The target was ribosome-binding factor A from a Candidatus Aminicenantes bacterium, a member of a protein family that helps the small ribosomal subunit mature. Its binding site combined a nonpolar stripe along the C-terminal helix with neighboring strands and loops. All structures and binding effects described here were computed, and none has been checked by experiment.

Target sequence: MAKTRRQERVASLFQEALSEIIRRDLHLVPEAFVTVSGVEMTGDLKVARIYFQIFGQVSPAEILSYLEKRKGFIRRALASKVNLKYNPELIFFLDPRAEHEQKIDQLIEKIKKNESAHN

Starting design, a helical minibinder of 67 residues: SEEEEFEAKLKKVMERLKKKGVSSKTVEKFYNVMKENFKELRSIMLKFDAEEFIAFLVFIFARALKQ

Structure prediction before any mutation:
Amino acid sequence: MAKTRRQERVASLFQEALSEIIRRDLHLVPEAFVTVSGVEMTGDLKVARIYFQIFGQVSPAEILSYLEKRKGFIRRALASKVNLKYNPELIFFLDPRAEHEQKIDQLIEKIKKNESAHN
Amino acid sequence: SEEEEFEAKLKKVMERLKKKGVSSKTVEKFYNVMKENFKELRSIMLKFDAEEFIAFLVFIFARALKQ
């Protein structure tokens, strides 16, 4: 289905607000970095599909479970940042990210190897 | 340019690390590794907003030091 300009604008506002909420208001384990890779609104703006990427040597399912447990908090924080007539229902998804994780692990290993050589 | 944006964000991270007491040698090593791998990091930088990418670089650094 074609997306309206309103759906795209709201999705963009939601993505920006959610990124800030994750960085400032959620207490994730230090071993995880979570970001919002996309937001899709339904045409009636009653549902928001939120796609997450998760970085780190952590269980993606456990991180998603944490986010699900905080969904009420996330929904309320989002409502305070984005003024809509009604708060949409949130549905959370994992976004594939395996290629980026391998590259990030390789970079971390390069940094670690140089530290060991300096000892 | 994208390379200039990358440099600017990387310099912000370096300043934060220096203020936290990280040695100049460690900060310079981190800078060199990140710069040498700009092509791999470019796609991630383009997907993240500026503050998110800076936080991501700090996350990488922190994970590298945790050993």

The binder's second helix lay along the target's His100, Ile104, Leu107 and Ile111, while its third helix reached across to the target's Phe33 and Phe55. Each step edited the binder and was compared with the incumbent, the best design up to that point.

The first step, Met34Gln, ranked far lower than the start. Methionine, on the second helix, had rested against the target's Leu107, and with glutamine the binder could not be placed reliably. The two side chains are similar in length, so the likely problem was a polar amide facing a hydrocarbon surface.

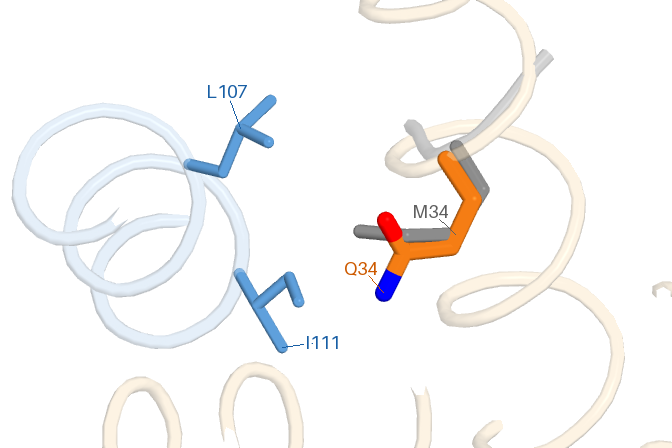
Met34Gln overlaid on the earlier pose near Leu107 and Ile111, with the old side chain gray, the new one orange and target residues blue. Each close-up shows one of several predicted models, with close polar atoms joined by dashes; the description keeps to bonds found in a majority of the models.

Step two combined Lys25Phe, Arg63Tyr and Ala64Asp, and ranked worse. Lys25 had only grazed the target's His118, whereas Arg63 and Ala64, on the third helix, had met its Ile108 and Ile111. The variant's placement was uncertain. A carboxylate beside isoleucine is a plausible liability, but the three effects could not be separated.

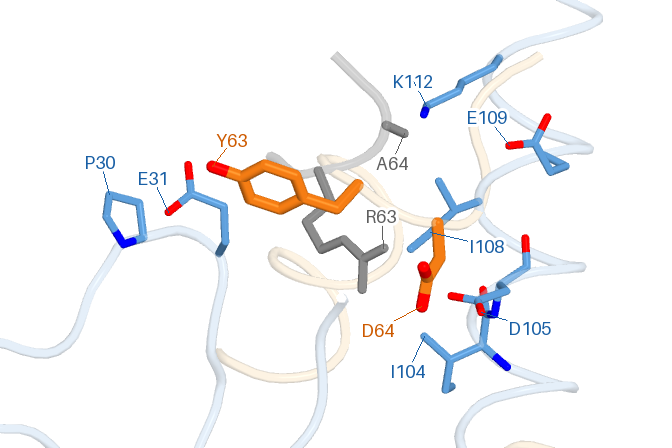
Arg63Tyr and Ala64Asp overlaid on the earlier pose near the target's Pro30, Glu31, Ile108 and Lys112.

With Ser43Asn, Phe56Tyr and Phe59Val together, predicted affinity decreased sharply. Ser43 had brushed the target's His100, and both phenylalanines had pressed against its Phe33 and Phe55. No dependable complex emerged. Adding a hydroxyl to one ring while removing the other may have disrupted this aromatic cluster, though no single edit could be blamed.

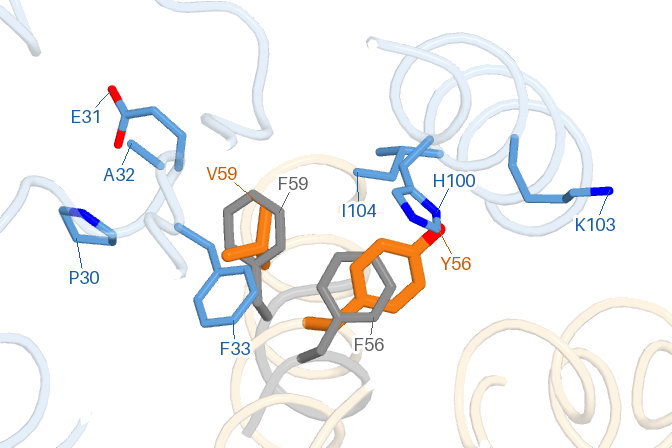
Phe59Val and Phe56Tyr near the target's Glu31, Ala32, Phe33 and Ile104.

Arg63Gln, the fourth step, ranked far higher and became the incumbent. Glutamine kept arginine's contact with the target's Ile108 and added a hydrogen bond to the backbone of its Pro30. The shorter, neutral side chain apparently put a donor at a suitable distance from that loop. Elsewhere, the binder's Ser43 gained a hydrogen bond to the target's His100, and the binder's Ala55 met the target's Phe33.

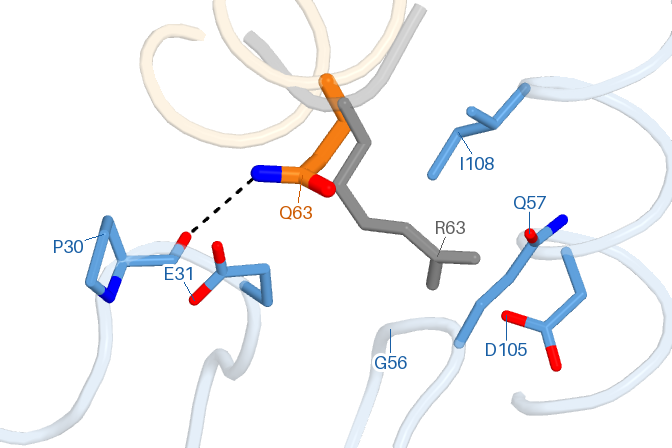
Arg63Gln among the target's Pro30, Glu31, Gly56 and Ile108.

Next came Phe59Trp, which was superior by the score and was carried forward. Phenylalanine had covered the target's Glu31, Ala32, Phe33 and Phe55. Tryptophan retained all of these, extended to Gly56 and Ile108, and also hydrogen-bonded to the Pro30 backbone. An indole offers both a broader face and an NH donor, which probably suited a nonpolar patch edged by exposed backbone.

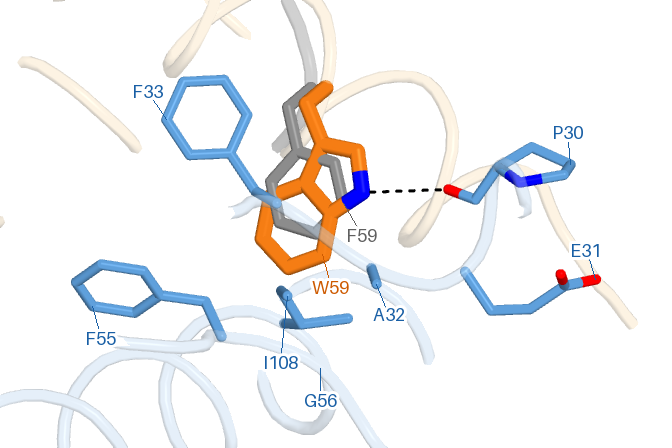
Phe59Trp beside the target's Pro30, Phe33, Phe55, Gly56 and Ile108.

Ile44Leu, in step six, ranked about level with the incumbent, which stayed. Either isomer, on the second helix, contacted the target's Phe55, His100 and Ile104, suggesting that the branch point mattered little. The binder's Phe30 picked up the target's Ile111, while its Phe48 lost the target's Phe33.

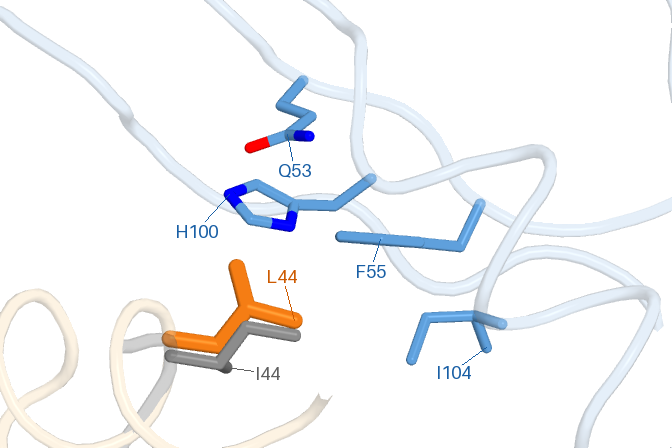
Ile44Leu near the target's Phe55, His100 and Ile104.

Step seven tried Phe56Leu, and the design ranked much worse. The ring had bridged the target's Phe33, Phe55 and Ile104, and without it the model found no convincing arrangement. Leucine is also hydrophobic, so the size and flat shape of phenylalanine seemed to matter.

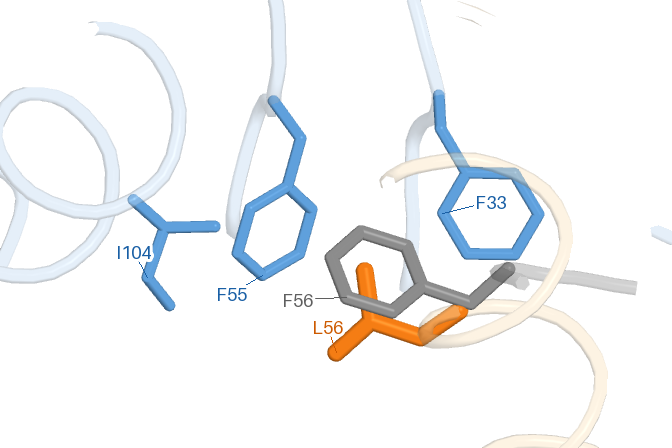
Phe56Leu with the target's Phe33, Phe55 and Ile104.

Predicted affinity decreased with Met34Asp. The short, charged aspartate gave up methionine's contact with the target's Leu107 and found no lasting partner. Nearby, the binder's Val33 lost the target's Ile111 and its Asn37 lost a hydrogen bond to the target's Lys110, although some contacts formed elsewhere. This again pointed to a nonpolar preference, but the contacts did not explain why aspartate cost less than glutamine had.

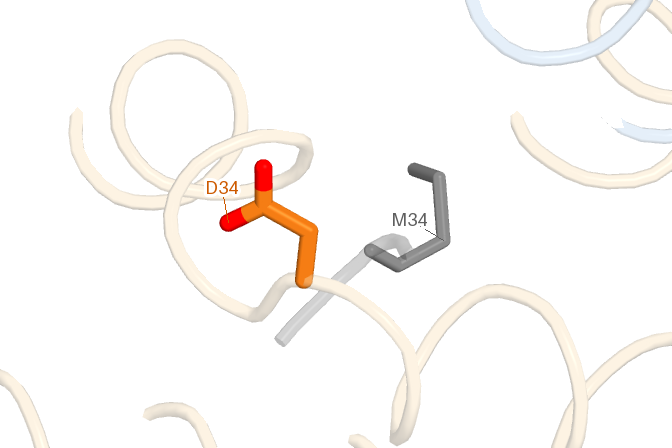
Met34Asp with the old binder overlaid on the new pose, and no target residue close enough to draw.

The ninth step, Glu40Asp, left predicted affinity essentially unchanged and was not kept. Glutamate, on the second helix, had no consistent partner, and aspartate only skimmed the target's Lys103. Shortening a peripheral side chain while keeping its charge apparently made little difference.

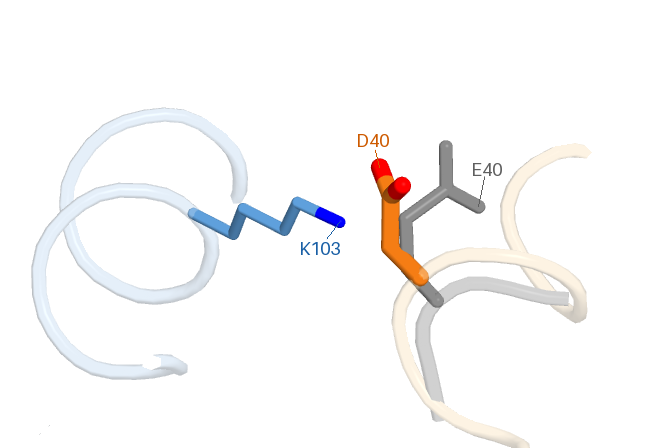
Glu40Asp beside the target's Lys103.

Gln63Phe was far inferior by the score. Glutamine had both touched the target's Ile108 and bonded to its Pro30 backbone, whereas the variant had no trustworthy placement. A phenyl ring cannot donate that bond. Since arginine had been tolerated without the bond, rigid bulk or loss of polarity probably contributed too.

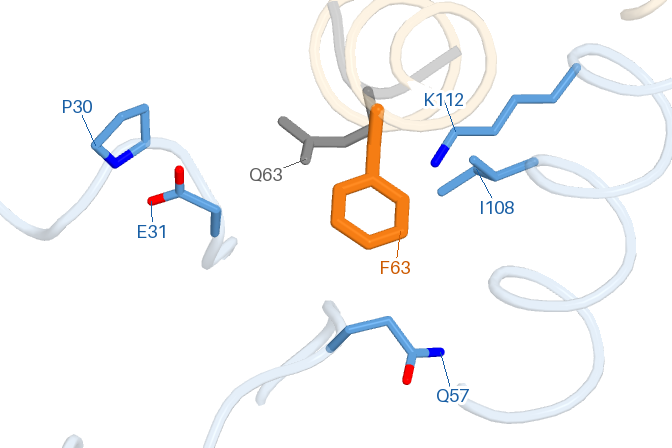
Gln63Phe overlaid on the earlier pose near the target's Pro30, Glu31 and Ile108.

In step eleven, Trp59Lys ranked far lower. Tryptophan had spanned the target's Pro30 loop, Phe55 and Ile108, and with lysine the complex became uncertain. Lysine can donate hydrogen bonds, but its thin, charged chain presumably could not replace an aromatic face.

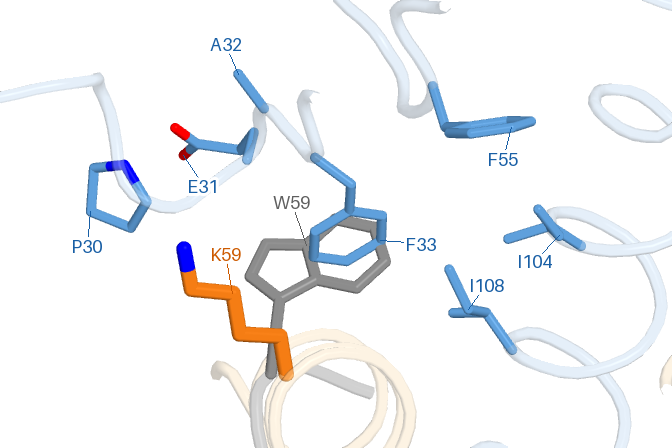
Trp59Lys near the target's Pro30, Glu31, Phe33, Phe55 and Ile108.

Step twelve introduced Phe30Trp, Leu41Tyr and Glu51Tyr, and predicted affinity decreased greatly. In the incumbent, the binder's Phe30 had no stable target contact, Leu41 leaned on the target's Leu107, and Glu51 just reached its Arg23. The variant could not be positioned with confidence. Larger rings may have crowded the interface or the binder's own core, but their individual roles remained unknown.

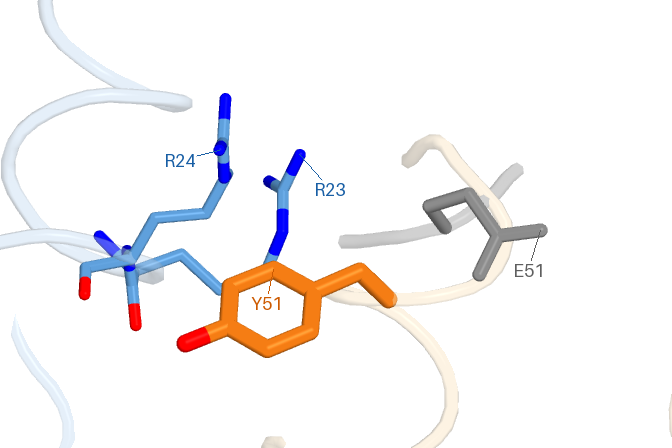
Glu51Tyr overlaid on the earlier pose near the target's Arg23 and Arg24.

Val33Thr, Ala55Gln and Leu65Ile together ranked better, and all three entered the incumbent. Threonine, shaped much like valine, preserved the contact with the target's Ile111. The binder's Gln55 lay against the target's Arg23, whereas alanine had touched its Phe33. Ile65 lightly met the target's Glu115, where leucine had lacked a regular partner, and the binder's Phe30 regained Ile111. The wider coverage may have helped, but no edit could be credited alone.

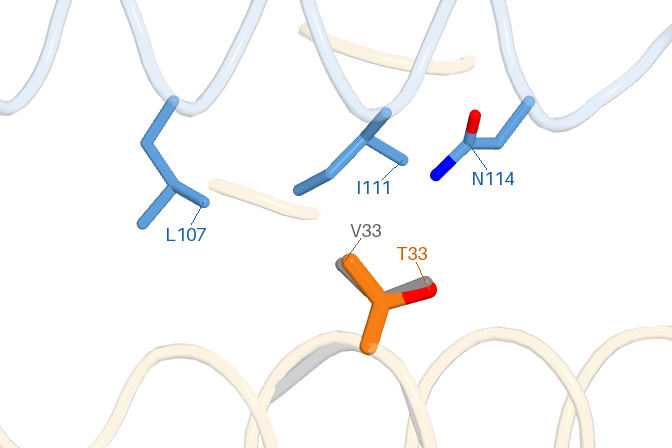
Val33Thr near the target's Leu107, Ile111 and Asn114.

Step fourteen, Glu52Asp, ranked lower. Glutamate, on the third helix, had lain against the target's Phe33 and hydrogen-bonded to its Thr35. Aspartate kept the bond, added another to the target's Ser19 and formed a salt bridge with its Arg23, but left Phe33. Additional polar contacts can be a poor trade because they compete with water, and the lost packing, or aspartate's weaker helix preference, may have outweighed them.

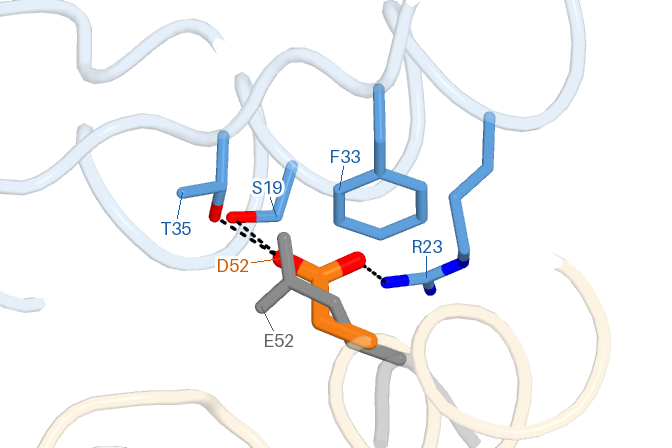
Glu52Asp among the target's Ser19, Arg23, Phe33 and Thr35.

Met34Val was greatly inferior by the score. Methionine by now reached both Leu107 and Ile111 on the target, while valine held neither. The binder shifted, and its Glu52 lost the target's Phe33. Taken with glutamine and aspartate, this suggested that the position needed length as well as nonpolar character.

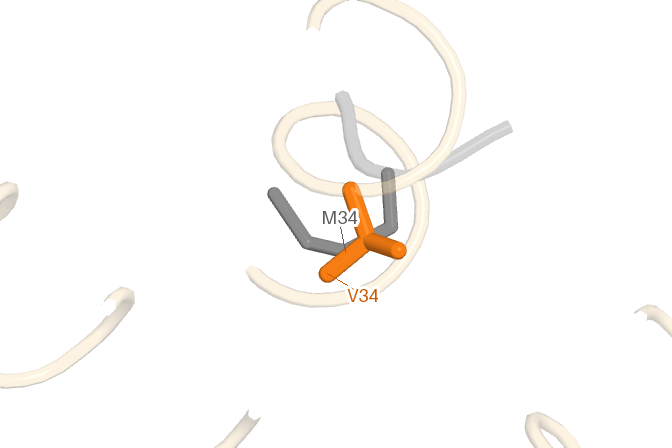
Met34Val with the old binder overlaid on the new pose, and no target residue near enough to draw.

Step sixteen repeated Ile44Leu on the newer incumbent, and again it ranked about the same and was not retained. Leucine matched isoleucine's contacts with the target's Phe55, His100 and Ile104, while the binder's Phe48 once more lost the target's Phe33.

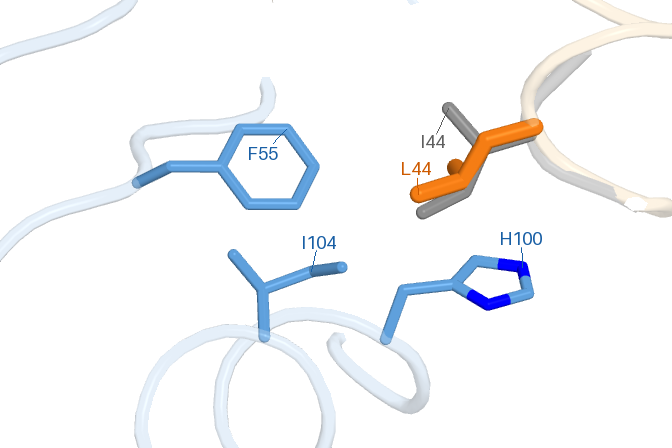
Ile44Leu against the target's Phe55, His100 and Ile104.

The best design was therefore the one from step thirteen, carrying Val33Thr, Ala55Gln, Phe59Trp, Arg63Gln and Leu65Ile. It ranked far higher than the start, and its interface was predicted with confidence.

Final sequence: SEEEEFEAKLKKVMERLKKKGVSSKTVEKFYNTMKENFKELRSIMLKFDAEEFIQFLVWIFAQAIKQ

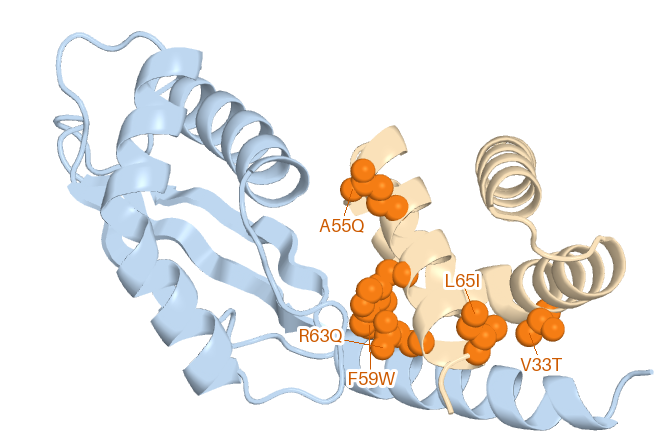
The final complex, with the target pale blue, the binder pale orange and side chains that differ from the start as orange spheres.

For this target, the predictions favored aromatic cover over its Phe33 and Phe55, with phenylalanine at binder position 56 and tryptophan at 59, flanked by the binder's Phe48. They favored neutral donors, Trp59 and Gln63, facing the target's Pro30 backbone. Along the target's helix, they preferred a long nonpolar methionine at binder position 34 for Leu107 and Ile111, and accepted isoleucine or leucine at 44 for Ile104. Glutamate at 52 was preferred for touching the target's Phe33 while bonding to its Thr35. The modelled results argued against short or polar side chains at 34, leucine at 56, lysine at 59, phenylalanine at 63, and shortening Glu52 at the expense of its packing.